Editing a nanobody against a DUF86 protein

Our target is the DUF86 domain-containing protein from Candidatus Hakubella thermalkaliphila.

Target sequence: MAIDSQVVKARLRRLEKCLKKLTALAATKYEDFAADENLQDRAERNFQIAIECCLDIGTHIIAALNLGDILAYADVFRILGEKEILPRDFAEKIEKMAGFRNVLVHDYLEIDTKKVHHYLQQVDDFRKFAGHVLDFLEKRGEI

Starting nanobody, numbered sequentially along the chain: QVQLQESGGGLVQAGGSLRLSCAASGNIFRDFGMGWYRQAPGKEREFVAAIDYNGDTEYADSVKGRFTISRDNAKNTVYLQMNSLKPEDTAVYYCASILGIYWGQGTQVTVSS

Predicted complex (target, then binder):
Amino acid sequence: MAIDSQVVKARLRRLEKCLKKLTALAATKYEDFAADENLQDRAERNFQIAIECCLDIGTHIIAALNLGDILAYADVFRILGEKEILPRDFAEKIEKMAGFRNVLVHDYLEIDTKKVHHYLQQVDDFRKFAGHVLDFLEKRGEI
Amino acid sequence: QVQLQESGGGLVQAGGSLRLSCAASGNIFRDFGMGWYRQAPGKEREFVAAIDYNGDTEYADSVKGRFTISRDNAKNTVYLQMNSLKPEDTAVYYCASILGIYWGQGTQVTVSS
Repeated sequence: MAIDSQVVKARLRRLEKCLKKLTALAATKYEDFAADENLQDRAERNFQIAIECCLDIGTHIIAALNLGDILAYADVFRILGEKEILPRDFAEKIEKMAGFRNVLVHDYLEIDTKKVHHYLQQVDDFRKFAGHVLDFLEKRGEI
Repeated sequence: QVQLQESGGGLVQAGGSLRLSCAASGNIFRDFGMGWYRQAPGKEREFVAAIDYNGDTEYADSVKGRFTISRDNAKNTVYLQMNSLKPEDTAVYYCASILGIYWGQGTQVTVSS
């Protein structure tokens, strides 16, 4: 089964839009961020969507190349690391970031605004993810 | 490997014009926005102009009305037409694409008084 480059490109374009918003939010001082629910909501939504774009891309690659079974979101990044599509230490890092997003969605009664702002300072990791994926696909002639 | 390469820089007198080109070595760039940035000595890199996947454009206030970004997907190339150049436009100009992952090497533009 072949990789559908249009699936990957569409997610990357959506991720690009999210990164623009997240980068602007990351420039906000924590005190201003903590005092403004609109900034918090925007950050949480765009962070969630950015992670979902990475998951969708990873899931597509794993399925198209039959690289393993996906039972949970963590399997996506683990498999990409095991197959050296991502460096292993980076795969572990982005897996933790994705796990925090799941806490925001499922356990949000106690949302930790400090942690949201912390992960805003790491939005370059989404560029790193995209770069590793694009490098992998380019070397295979898929993109 | 996918790459971006700028050309068209040089020395020009104030009030003159230059056209920068950025050639992309891969069809993937046609599916994304492309943009121009510049960096003067001792300053941070700043946004100049962008053109998105649909052809919609955006400009920094300092260049509106003087610079025009365009793209030719058949040639896999983006252009920056720079008119009414000022000494303040002197910088290395970089093209970038795909979330800012890919950057060209830069081309020097020098505007003399």

All the structures here are computer models, and every effect on binding is predicted from them rather than measured.

We begin in the binder's CDR3, with Leu99 to Val. The leucine packs against the target's Leu15, Glu16 and Leu19, and its backbone hydrogen-bonds to Glu16 and Arg127. The variant's predicted binding underperforms the incumbent, our best design so far. Valine keeps the backbone bonds but loses Leu15, probably because it is too short to reach.

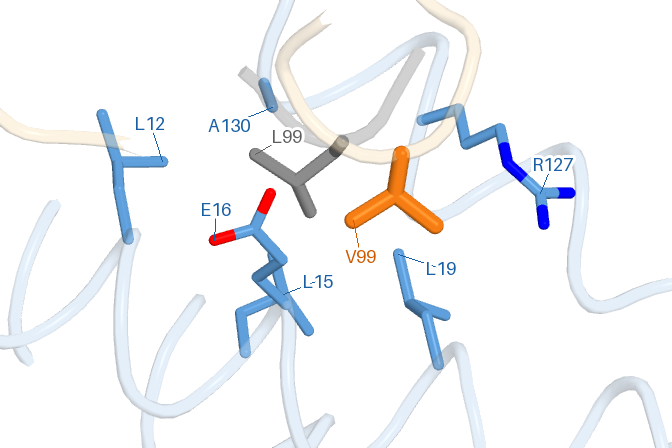
Leu99 to Val near the target's Leu15, Glu16, Leu19 and Arg127, with the old side chain gray, the new one orange and target residues blue. Dashes in these pictures mark polar contacts in a single prediction; the text goes by what most predictions agree on, which may be fewer bonds.

Next, consider Tyr53 to Val with Ile98 to Leu. Tyr53, in CDR2, rests on the target's Arg13, while Ile98, in CDR3, grazes Glu16 and Leu134. The pair tends to worsen predicted binding. Val53 finds no steady partner and Leu98 only brushes Leu134, although the binder's Ile101 gains packing on Arg127. Losing the ring against Arg13 may be the cost, but the edits come together.

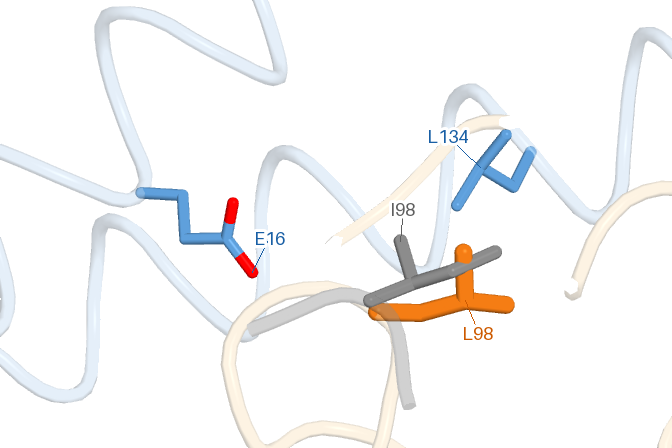
Ile98 to Leu, beside the target's Glu16 and Leu134.

Now we turn to CDR1 and Asp31 to Thr. The aspartate packs on the target's Lys9, forms a salt bridge with it, and hydrogen-bonds through its backbone to Arg13. Taken on its own, this edit appears to strongly disfavor binding in the model, which cannot settle on a complex. Threonine is neutral, so the likely loss is the attraction to this positive patch.

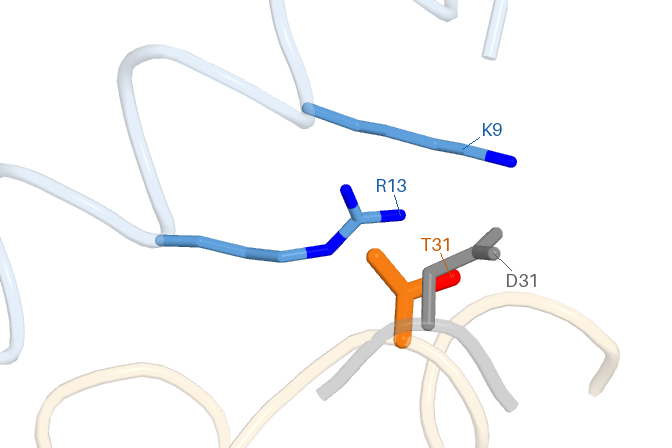
Asp31 to Thr, beside the target's Lys9 and Arg13.

The next design combines Ile28 to Arg, Asp31 to Ser and Gly100 to Ser. Ile28, in CDR1, lies against the target's Ile143, Asp31 pairs with Lys9, and Gly100, in CDR3, has no lasting contact. Predicted binding falls far below the incumbent's, and no reliable placement emerges. Removing the acid again could be enough, though the other edits may contribute.

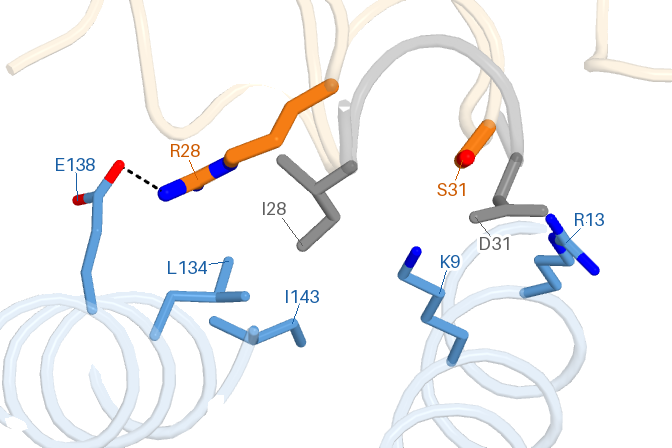
Asp31 to Ser and Ile28 to Arg, with the target's Lys9, Arg13 and Ile143.

Consider Phe32 to Ile, where the binder's CDR1 ring lies against the target's Lys9, Leu12 and Arg13. This tends to worsen predicted binding sharply, leaving the docking uncertain. Isoleucine is still hydrophobic, which suggests that the size or flatness of the ring matters.

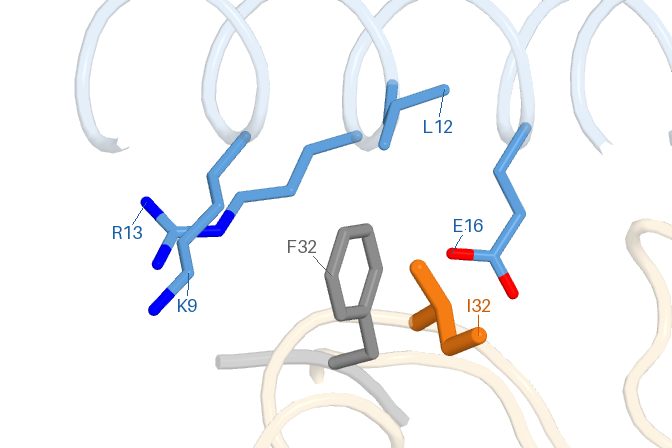
Phe32 to Ile, near the target's Lys9, Leu12 and Arg13.

Staying here, we take Phe32 to Glu with Gly33 to Asp, replacing that same ring and a glycine that skims the target's Glu16. Together, they appear to disfavor binding heavily in the prediction, with no dependable complex. Acids might seem suited to Lys9 and Arg13, but the ring is gone, and Asp33 may be repelled by Glu16.

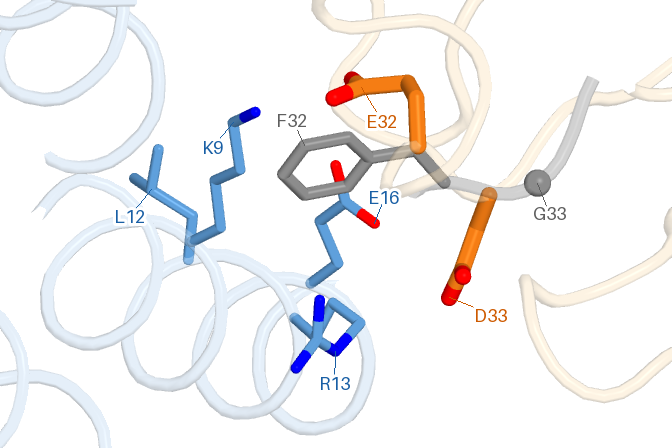
Phe32 to Glu and Gly33 to Asp, near the target's Lys9, Leu12, Arg13 and Glu16.

Next comes Asp31 to Arg, at the binder's salt bridge to Lys9. This variant's computed binding underperforms the incumbent by a wide margin. The model cannot place it with confidence, plausibly because a positive side chain now faces the target's Lys9 and Arg13.

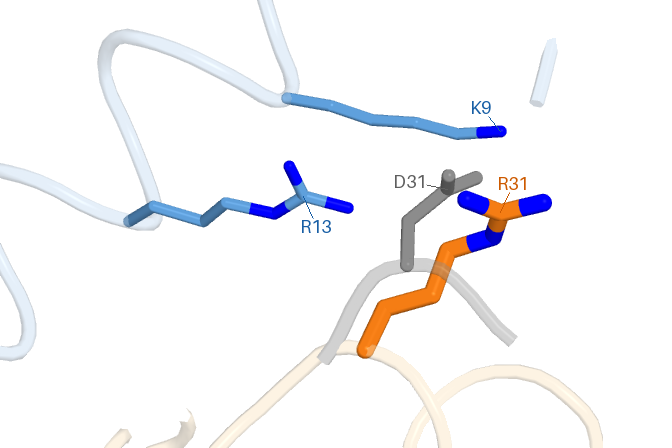
Asp31 to Arg, beside the target's Lys9 and Arg13.

Now consider Ile28 to Leu, Tyr53 to Ile and Tyr102 to Phe. Ile28 touches the target's Ile143, Tyr53 leans on Arg13, and Tyr102, in CDR3, brushes Leu134. The combination tends to make predicted binding much worse. The nanobody shifts, and the new side chains make glancing contact at most. Its Tyr37, Phe47 and Asp52 reach Arg127, Thr23 and Lys20 respectively, but Asp31 loses its packing on Lys9, and both Asp31 and Phe32 lose contacts with Arg13. The gains apparently cannot offset a loosened CDR1.

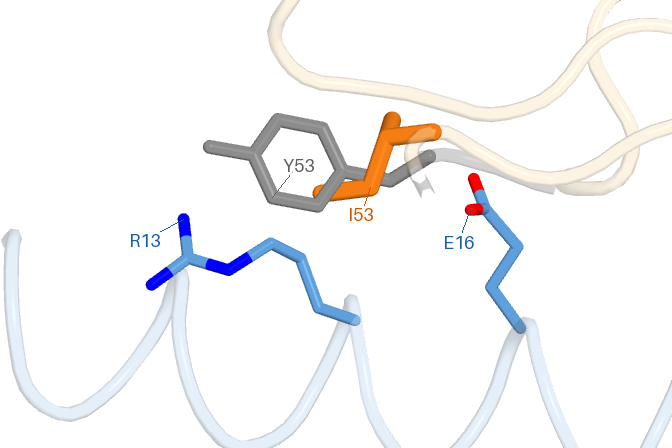
Tyr53 to Ile near the target's Arg13 and Glu16, with the old binder laid onto the new pose.

We move on to Glu58 to Arg, Leu99 to Met and Tyr102 to Leu. Glu58, in CDR2, forms a salt bridge with the target's Lys20, Leu99 sits against Leu15, Glu16 and Leu19, and Tyr102 grazes Leu134. As a group, these appear to strongly disfavor modelled binding, and no convincing complex forms. Reversing the charge beside Lys20 is one suspect, and disturbing the leucine's fit is another.

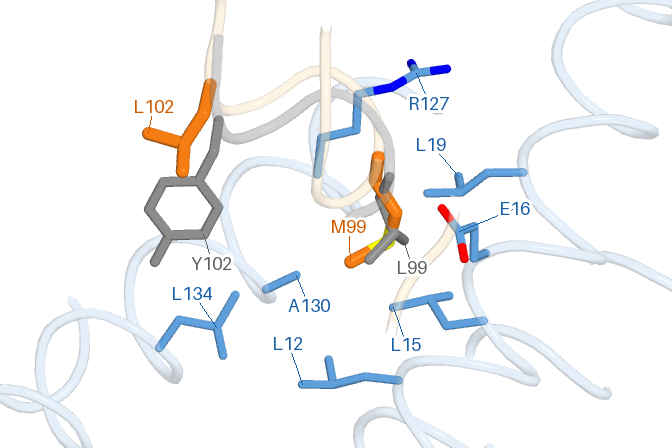
Leu99 to Met and Tyr102 to Leu, with the target's Leu15, Glu16, Leu19 and Leu134.

The following design pairs Asp31 to Trp with Leu99 to Lys, changing the binder's partners for Lys9 and for Leu15 and Leu19. Its predicted binding trails the incumbent's badly, again without a trustworthy placement. Either edit could be responsible, since tryptophan cannot form the salt bridge and lysine brings a charge to hydrophobic neighbors.

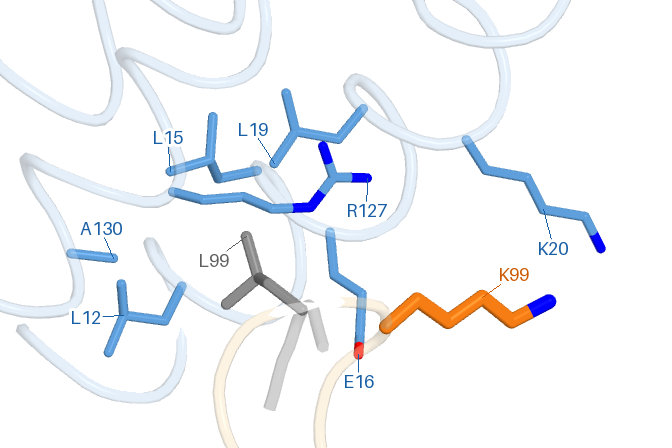
Leu99 to Lys near the target's Leu15, Glu16 and Leu19, with the variant laid onto the earlier design's pose.

Consider Ile28 to Asn, Asp31 to Gly and Ile98 to Leu. The old residues respectively touch the target's Ile143, hold Lys9 and Arg13, and skim Glu16 and Leu134. This set tends to worsen predicted binding. The binder shifts, and Asn28 and Gly31 make only faint contact. Leu98 packs on Glu16 and Lys20 and takes over Leu99's backbone bond to Arg127, while framework residues Tyr37 and Phe47 engage. These gains may cushion the loss of the acid.

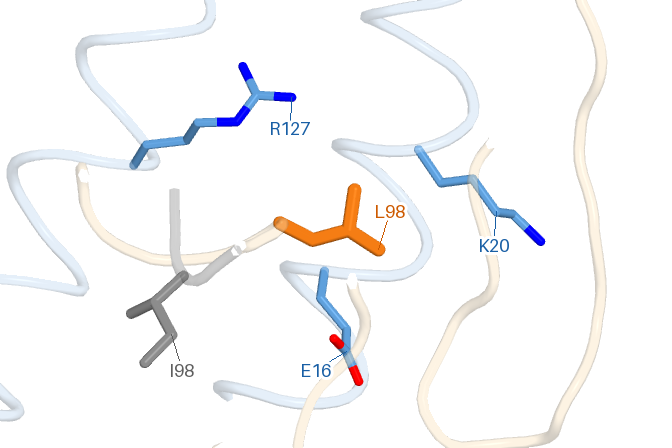
Ile98 to Leu near the target's Glu16, Lys20 and Arg127, with the old binder laid onto the new pose.

Now we take Asp31 to Glu with Phe32 to Tyr, at the CDR1 pair that covers the target's Lys9, Leu12 and Arg13. Taken together, they appear to favor binding in the model, and this design becomes the incumbent. The nanobody shifts here too. Glu31 keeps the salt bridge to Lys9, while Tyr32 only brushes Glu16 and Leu134. In the framework, Tyr37 hydrogen-bonds to Arg127 and Phe47 packs on Thr23 and Ala24, though Leu99 loses its bond to Arg127 and Ile101 leaves Ala130. Perhaps the longer acid lets the binder make the framework contacts while still holding Lys9, but we cannot separate the edits.

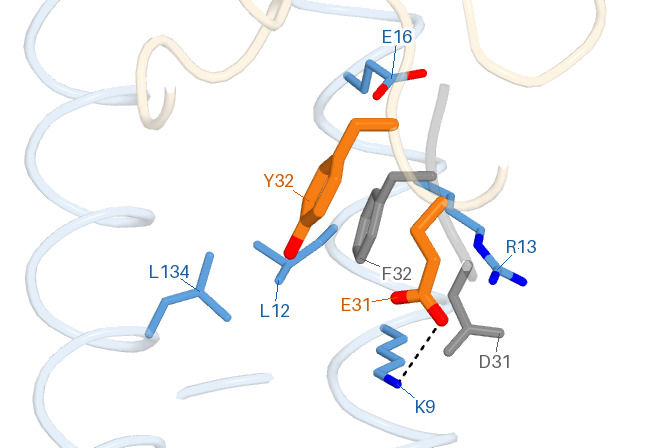
Asp31 to Glu and Phe32 to Tyr, with the target's Lys9, Arg13, Glu16 and Leu134.

From there we make Tyr32 to Asn and Gly100 to His. The tyrosine lightly touches the target's Glu16 and Leu134, and the glycine grazes Arg127. The variant's expected binding greatly underperforms the incumbent. His100 packs on Arg127 and hydrogen-bonds to it, and Asn32 still brushes Glu16, so the contacts do not explain the drop. The ring or the glycine may help shape its loop.

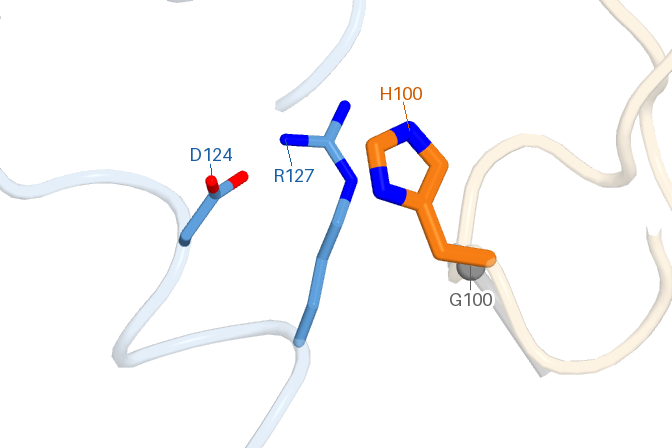
Gly100 to His, beside the target's Asp124 and Arg127.

Consider Asn54 to Asp, at a CDR2 residue just within reach of the target's Lys17. This tends to improve predicted binding, and we carry it forward. Asp54 forms a salt bridge with Lys17, and the binder's nearby Asp52 now does so too. Since the shape hardly changes, the added charge is the likely reason.

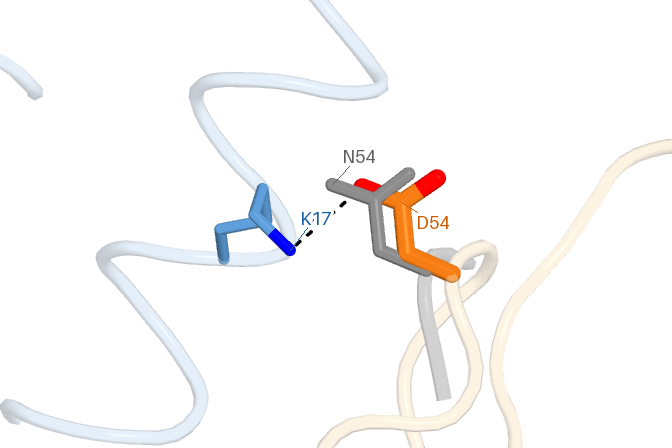
Asn54 to Asp, beside the target's Lys17.

Next are Met34 to Phe, Tyr53 to Thr and Ile101 to Leu. Met34, in CDR1, has no steady target contact. Tyr53 packs on Arg13 and makes a backbone hydrogen bond to Glu16, and Ile101, in CDR3, rests on Leu134. Jointly, they appear to favor modelled binding, giving us a new incumbent. Phe34 stays clear of the target, Thr53 keeps the backbone bond, Leu101 keeps Leu134, and the binder's Ile98 gains packing on Leu19. The loops may sit better, though no one edit can claim the credit. The ring at 53 is evidently dispensable in this setting.

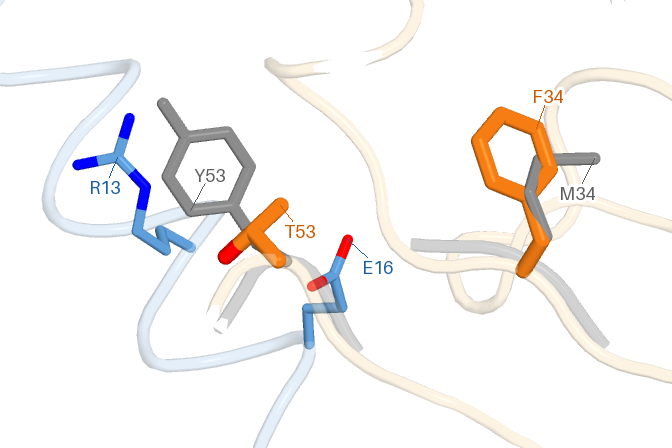
Tyr53 to Thr and Met34 to Phe, with the target's Arg13 and Glu16.

Then comes Asp54 to Arg, at the binder's salt bridge to Lys17. Predicted binding falls far short of the incumbent's, and the model finds no secure docking. Arginine probably repels the lysine, which fits the order we see here: acidic first, then neutral, then basic.

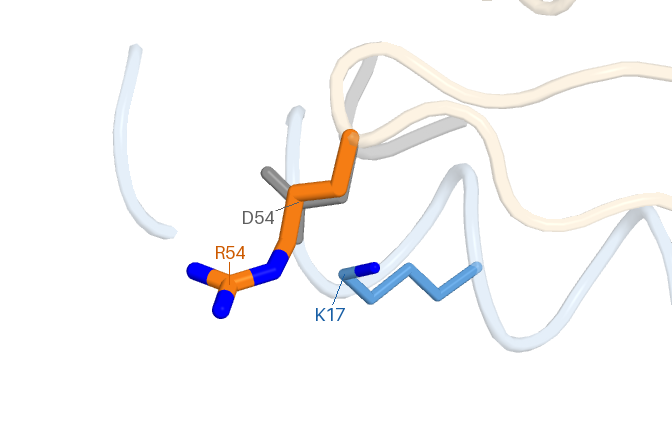
Asp54 to Arg beside the target's Lys17, with the variant laid onto the earlier design's pose.

Our best design therefore carries Asp31 to Glu, Phe32 to Tyr, Met34 to Phe, Tyr53 to Thr, Asn54 to Asp and Ile101 to Leu. It is predicted to bind far better than the starting nanobody, with a confidently modelled interface.

Final sequence: QVQLQESGGGLVQAGGSLRLSCAASGNIFREYGFGWYRQAPGKEREFVAAIDTDGDTEYADSVKGRFTISRDNAKNTVYLQMNSLKPEDTAVYYCASILGLYWGQGTQVTVSS

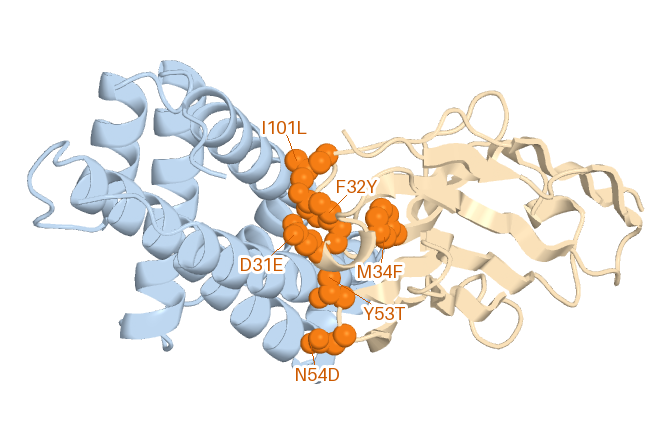
The final complex, with the target pale blue, the binder pale orange and the side chains that differ from the start as orange spheres.

So what does this target want? The predictions favor acids facing its positively charged helical surface. The binder's Glu31 pairs with Lys9, its Asp52, Asp54 and Asp56 surround Lys17, Asp52 also reaches Lys20, and Glu58 pairs with Arg42.

They also favor hydrophobic side chains in CDR3, with Ile98 on the target's Leu19, Leu99 on Leu15 and Leu101 on Leu134. The framework adds Tyr37 against Arg127 and Phe47 against Thr23 and Ala24, while the backbones of Gly33 and Thr53 bond to Glu16. Position 32 seems to prefer an aromatic ring, even where it makes little contact.

Finally, the predictions argue against losing the acid at binder position 31, putting arginine at 31 or 54, or shortening Leu99. More tentatively, they favor keeping glycine at 33 and 100, which change only alongside other edits.